Side-chain substitutions in a minibinder against Croceicoccus cellulose synthase

An arginine stands out among the largely hydrophobic side chains that line a helical site on cellulose synthase from Croceicoccus. The starting design, a 63-residue minibinder, lies across this site with two helices and an N-terminal loop. All structures and binding effects described here come from computer prediction, not from laboratory measurement.

Target sequence, possibly a single domain of the protein: MMNSAYNTVEADGSVFGPVDEHFTAETVQFMLEMVIEQIRASASADQTHGFFVATGRRMAALAQLGDLSNVDDIQLTLNIVWNRMRLGAVNFELDDHGLDIVHAGLPSRESGASEAIVNAIPAILEGAYSAWLESLAQKGAPLRTWVVSHSGSRLELRHAP

Starting binder sequence: MKKKFDFDGSSEMYEELYDALTLIERIAESSETEEERVLILVLAREMREVLLEQFEEQKKEKQ

Here is the predicted structure of the unmutated complex.
Amino acid sequence: MMNSAYNTVEADGSVFGPVDEHFTAETVQFMLEMVIEQIRASASADQTHGFFVATGRRMAALAQLGDLSNVDDIQLTLNIVWNRMRLGAVNFELDDHGLDIVHAGLPSRESGASEAIVNAIPAILEGAYSAWLESLAQKGAPLRTWVVSHSGSRLELRHAP
Amino acid sequence: MKKKFDFDGSSEMYEELYDALTLIERIAESSETEEERVLILVLAREMREVLLEQFEEQKKEKQ
């Protein structure tokens, strides 16, 4: 079905001119997709990855973990953020050598999400978890965060030496 | 290891991407559907700030 975006051509002839109250949710998502695609077309894979990692690191400011020391409390705090952004939820699994980060319910091709956004998510979450976990890091051996796997709506990361 | 954009000495790509992300953020802020727009708003805002940071770093390095 044609939506209101197709029924409302801007009278001043601009597609991206002054904000029009007739713009839809799909329109702003499409605009972001085009920006992401231009970034990927204008940069190497490594540069693009670094850009989205940096974006994710900035997103960590959405939650201040402060002096939280309990993995369950950290998980609860972060899941408030993820729920607000409709980015699924995280479960932490602590072991003797580090932390497994299991993030599920992410936008995916199966849920009809944008391929451009779906493909950026692993680097973004790598950055966000890196920044959050660094802010909690005890002094000792440096730990780092990396993506282990991404399949469908599920992303696994590891935080360890 | 973080990799950075190479703007190739040109401000034109930076300005176009920055302005597009600014417009996306502005439209997303006016959205009635908060849940659907929060991700887009946050991404546009933070991507724009990363662009600014990396562009300014490259300009300083060329001085």

Every substitution is made in the binder. Each candidate is built on and compared with the baseline, the best design up to that point, which is initially the starting sequence.

The first candidate, T33M, replaces a loop threonine that has no stable contact with the target. Predicted binding is essentially unchanged. The methionine only grazes target F23, T24, A25 and V28, probably too lightly to matter, and it is not retained.

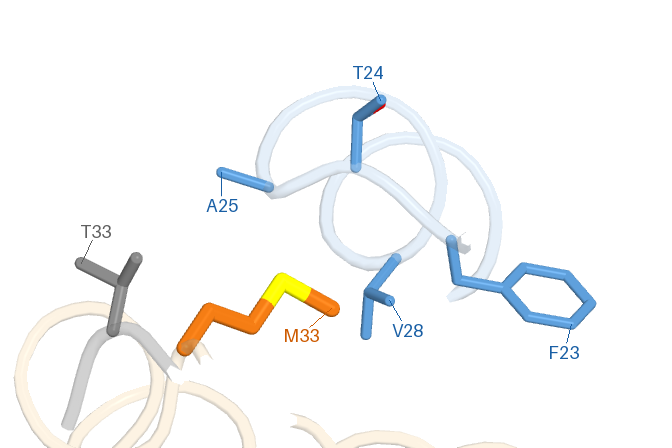
T33M beside target F23, T24, A25 and V28, with the old side chain in gray, the new one in orange and target residues in blue. These views use one predicted model apiece and draw its polar contacts as dashes; the text follows the consensus of the predictions, so the two can differ.

E34Q/L39N alters the second helix, where E34 makes no lasting contact and L39 rests against target L87. The pair is computed to be neutral. Q34 remains unengaged, while N39 packs against target M85 and hydrogen-bonds to its backbone. That bond may offset the packing lost nearby, including that of binder V38 on M85. The baseline stands.

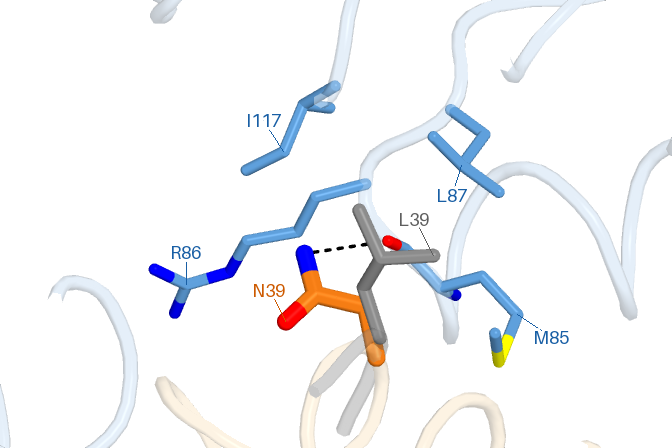
L39N with target M85, R86, L87 and I117.

K3Y/L39I exchanges the same leucine, along with a loop lysine that brushes target D46, Q47, G50 and F51. Predicted binding stays about level, and neither substitution is kept. Y3 lies against target D46, and I39 preserves the contact with target L87, as is reasonable for a hydrophobic residue of equal size.

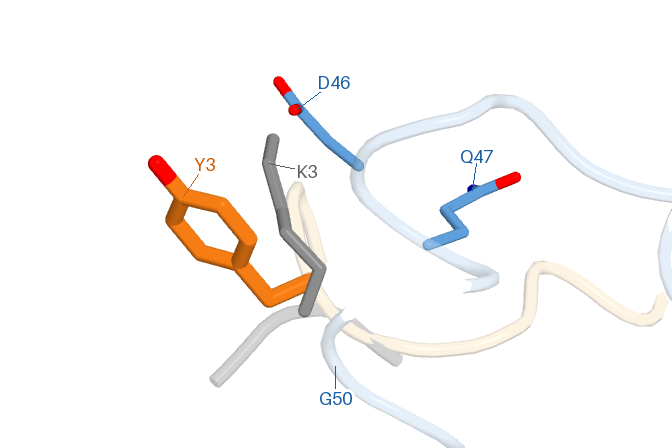
K3Y near target D46, Q47 and G50.

L21F enlarges a first-helix residue that touches target V35. It has no appreciable effect on predicted binding and is set aside. The ring reaches target L32, V35, I39 and F51, but binder I27, V42 and M47 each give up some packing. The extra bulk seems to redistribute contact without a net gain.

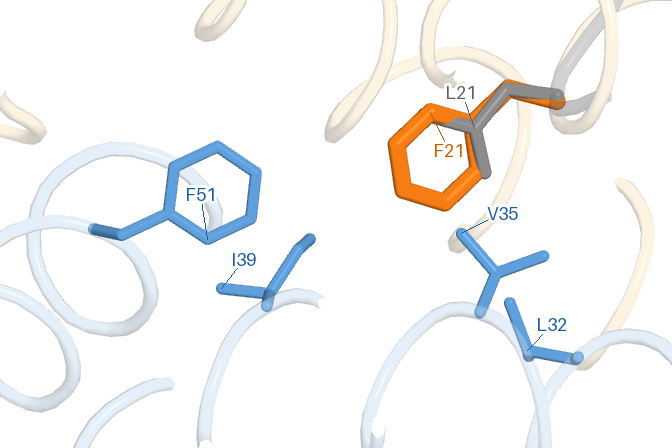
L21F among target L32, V35, I39 and F51.

In K4H/M13S, the loop lysine being replaced has a backbone hydrogen bond to target Q47, and the first-helix methionine contacts target S42. The computed effect is negligible, leaving the baseline in place. H4 scarcely reaches Q47 and S13 has no steady partner, which suggests that both original contacts are peripheral.

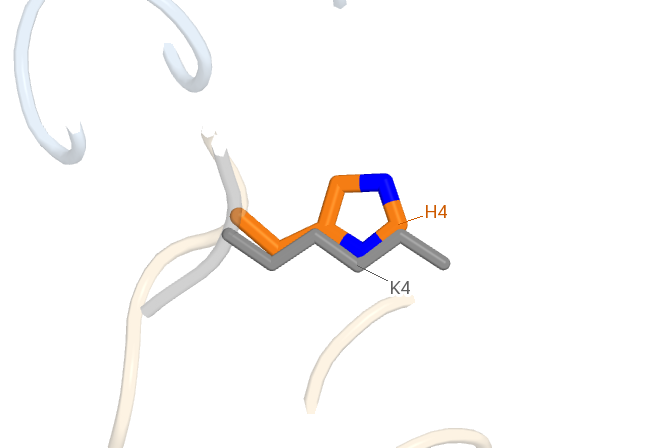
K4H, with no target residue close enough to be drawn.

K3D/K4Y replaces both the lysine skimming target D46, Q47, G50 and F51 and the lysine whose backbone bonds to Q47. Predicted binding is about the same, and the pair is dropped. D3 makes no stable contact and Y4 only brushes target Q47. Positive charge at these loop positions appears dispensable.

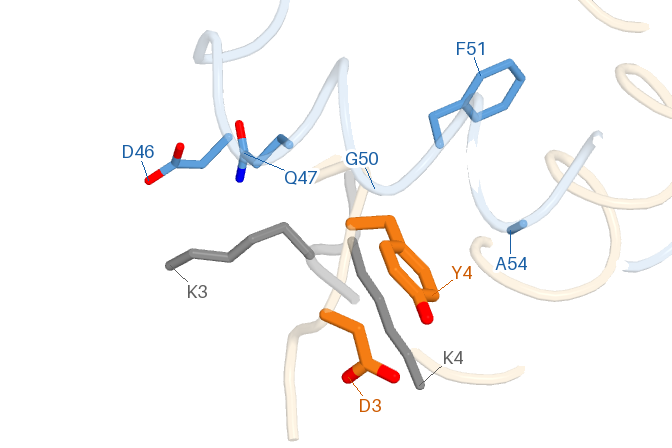
K3D and K4Y with target D46, Q47, G50, F51 and A54.

I24F/E49Q changes one residue in each helix: I24 packs against target M31 and L32, and E49 against target R58. Predicted binding is far weaker, and the candidate is rejected. Q49 still lies on R58. F24 adds target V35 to its contacts, but binder L23 and I27 lose M31, and I27 also loses target V28. The ring may wedge the first helix away from the surface, although this pair alone cannot separate crowding from the loss of charge.

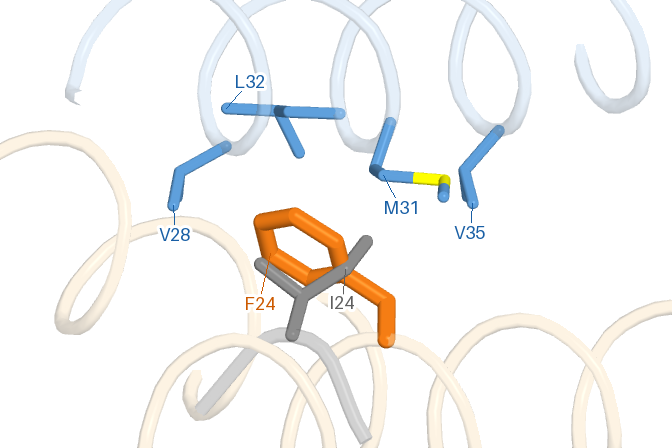
I24F with target V28, M31, L32 and V35.

I24V/R37K shortens the isoleucine on target M31 and L32 and replaces a second-helix arginine lying over target T24, A25 and V28. Together they are computed to make little difference, so neither is adopted. V24 keeps the isoleucine's partners, suggesting that a smaller branched side chain suffices. K37 hydrogen-bonds to the backbone of target F23 and stays on T24 and A25, but leaves V28.

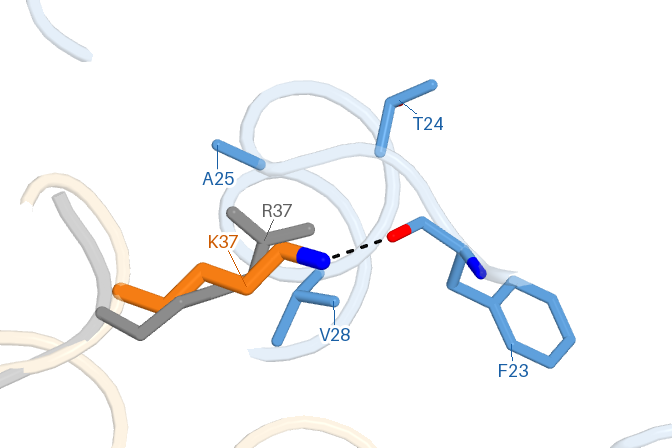
R37K beside target F23, T24, A25 and V28.

R37L substitutes leucine for that same arginine over target T24, A25 and V28. It is predicted to improve binding and becomes the baseline. L37 packs against target A25 and V28, so the gain comes without any new partner. A likely explanation is that this nonpolar patch is better covered by leucine than by arginine or lysine, whose charged ends favor water.

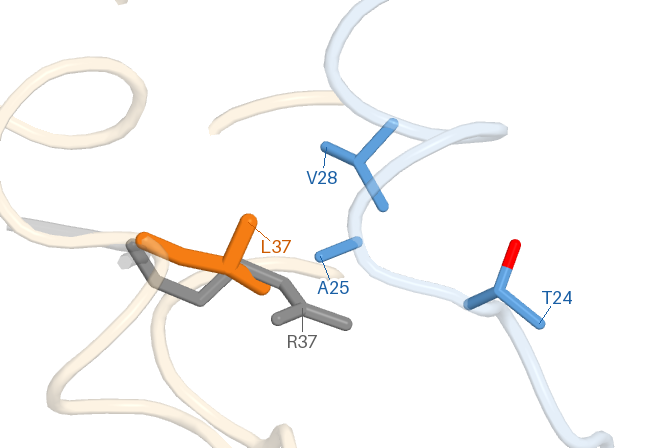
R37L against target T24, A25 and V28.

K4Y/V38P replaces the lysine with the backbone bond to target Q47 and a second-helix valine that contacts target M85. The combination is computed to be unfavorable and is not carried forward. Y4 now packs against target G50, F51 and A54, while P38 makes only glancing contact with target R84 and M85. Proline, which lacks the amide hydrogen used in helical bonding, is the likelier cause because K4Y was tolerated in an earlier pair, but neither substitution is tested alone.

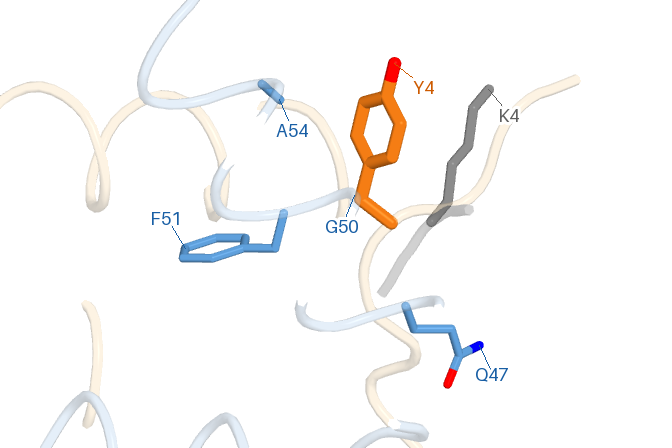
K4Y with target Q47, G50, F51 and A54.

L43D places an acid in the middle of the second helix, where the leucine packs against target L32. It is predicted to impair binding severely and is discarded. No reliable bound arrangement emerges, so the aspartate's contacts cannot be described. The probable cause is the cost of burying a charge in hydrophobic surroundings.

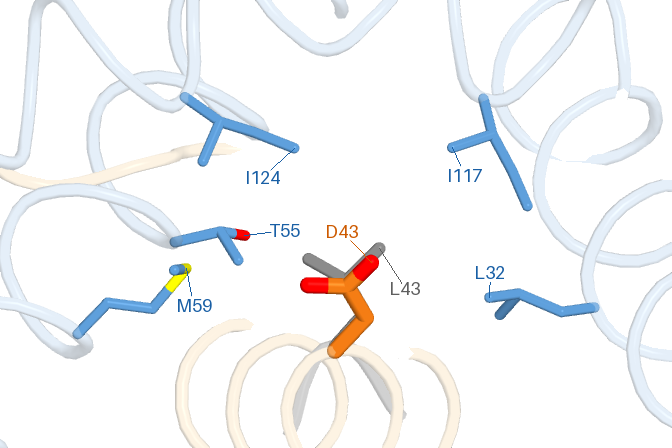
L43D, laid onto the earlier design's pose, with target L32, T55, M59, I117 and I124.

F5L/E53M alters a loop phenylalanine that contacts target I39, S42 and A43, and a second-helix glutamate that forms a salt bridge with target R58 in the current baseline. Predicted binding is stronger, and both substitutions enter the baseline alongside R37L. L5 keeps target I39 and turns toward Q47 and F51, whereas M53 hardly touches R58. The leucine may fit better between the hydrophobic I39 and F51, though this comparison does not apportion the gain.

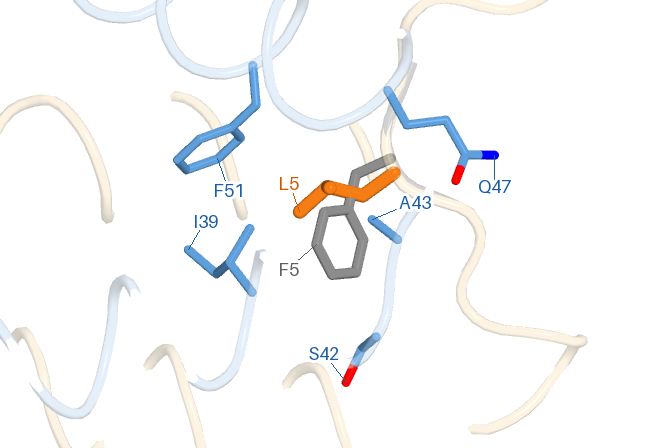
F5L with target I39, S42, A43, Q47 and F51.

L17F introduces a ring where a first-helix leucine meets target Q38 and I39. The result is neutral for predicted binding, and leucine stays. F17 has the same partners, so the larger side chain apparently finds little more to cover. Elsewhere, binder L5 gains target T48 and binder M47 gains target I36, while K4 loses its backbone bond.

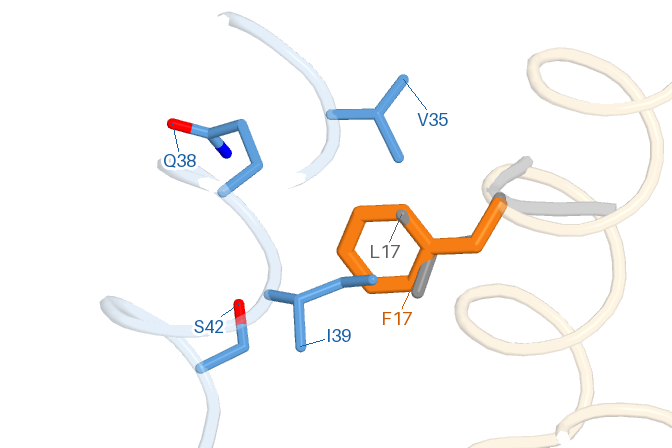
L17F near target V35, Q38, I39 and S42.

E49Q, on its own, removes the charge from the glutamate lying against target R58. Predicted binding barely moves, and the baseline is retained. Q49 packs against the arginine as before, so this contact seems not to require an acid. The result also points to I24F as the main source of the large predicted loss with I24F/E49Q, although the baseline has since changed.

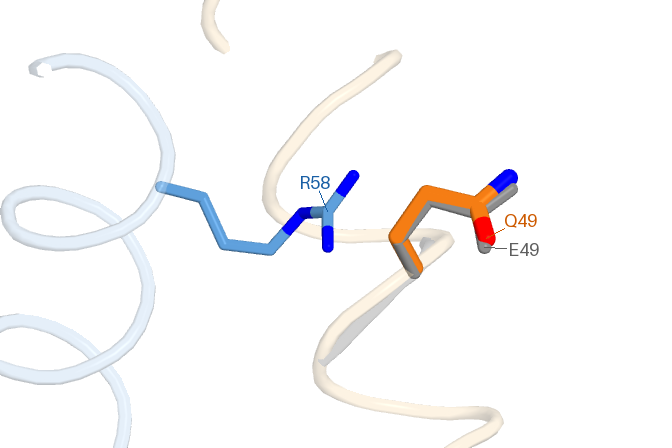
E49Q beside target R58.

L5F restores the original phenylalanine in place of the leucine touching target I39, Q47 and F51, with M53 left as it is. The reversal is predicted to impair binding, so L5 remains. The ring returns to target I39, S42 and A43, abandoning Q47 and F51. This isolates a benefit of leucine at position 5, plausibly from its access to F51, and leaves the value of E53M unresolved.

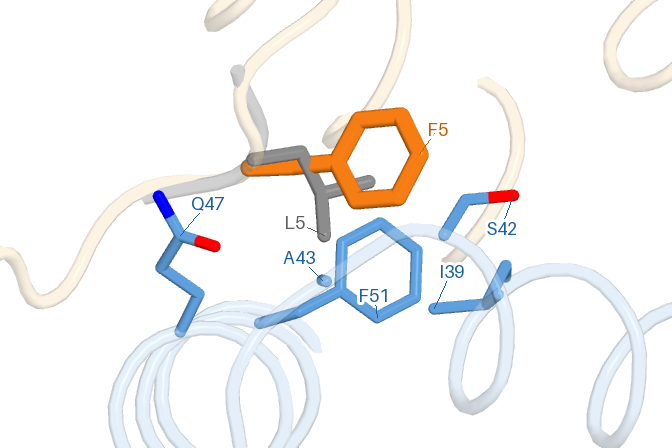
L5F with target I39, S42, A43, Q47 and F51.

I40T puts a smaller, polar residue in place of a second-helix isoleucine that contacts target V28, Q29 and L32. It is computed to be neither favorable nor unfavorable and is not kept. T40 holds on to V28 and L32, perhaps because it is branched like isoleucine. New contacts elsewhere, including a salt bridge from binder K2 to target E126, may compensate for the loss of Q29.

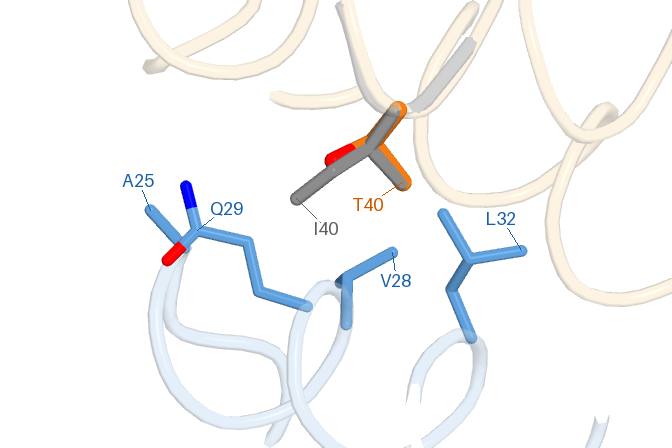
I40T with target A25, V28, Q29 and L32.

E16Q/L17F changes a first-helix glutamate without a steady target contact and the adjacent leucine on target Q38 and I39. Predicted binding is comparable to that of the baseline, which stands. Q16 is likewise unengaged, and F17 packs as it does alone, suggesting that the charge at position 16 matters little.

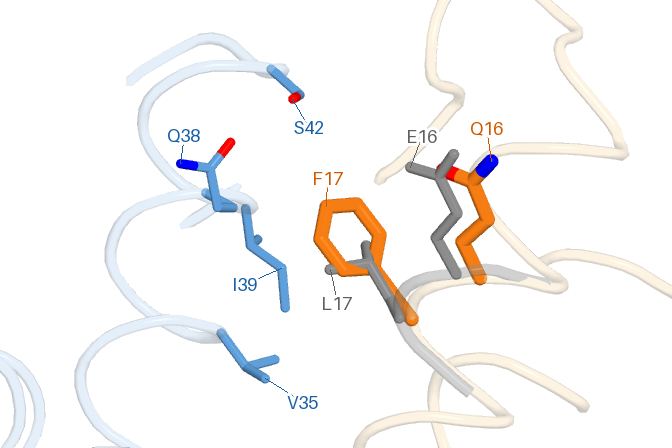
L17F and E16Q with target V35, Q38, I39 and S42.

L21F, now applied to the updated baseline, replaces the leucine on target V35. Predicted binding again shows no real change, and the substitution is left out. F21 contacts target L32, V35, I39 and F51, while binder M47 exchanges L32 for I36 and binder L51 loses F51. The ring appears to take over surface that its neighbors already covered.

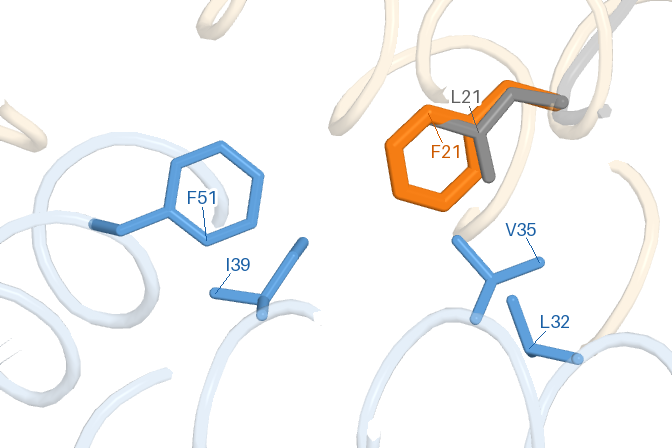
L21F against target L32, V35, I39 and F51.

The best design overall carries F5L/R37L/E53M. Its interface is modeled with confidence, and its predicted binding is far stronger than that of the starting design.

Final binder sequence: MKKKLDFDGSSEMYEELYDALTLIERIAESSETEEELVLILVLAREMREVLLMQFEEQKKEKQ

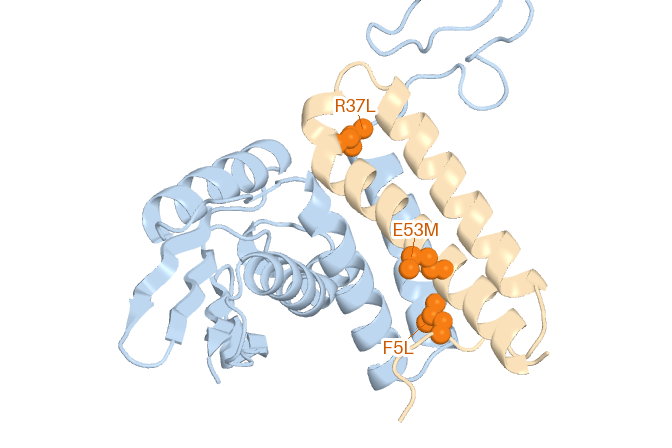
The whole final complex, with the target in pale blue, the binder in pale orange and the side chains that differ from the start as orange spheres.

For this target, the predictions favor a continuous hydrophobic face built from moderately sized side chains. Binder I24 and L43 meet target L32 at its center, leucine at position 37 covers target A25 and V28, and leucine at position 5 spans target I39 and F51. Binder M47 and V50 add packing around target F51 and T55, V42 meets target M59 and M85, and E46 supplies a salt bridge to target R58, although these positions are not varied. Position 49 accepts a neutral amide, position 40 accepts threonine, and positions 3, 4, 13, 16, 33, 34 and 39 tolerate change.

The predictions disfavor an acid at position 43 most clearly, and prefer leucine to arginine at 37 and to phenylalanine at 5. With less certainty, they also disfavor an aromatic ring at 24 and proline at 38. Phenylalanine at 17 or 21 brings no predicted gain, so touching more of the target is not in itself a reason to enlarge a side chain.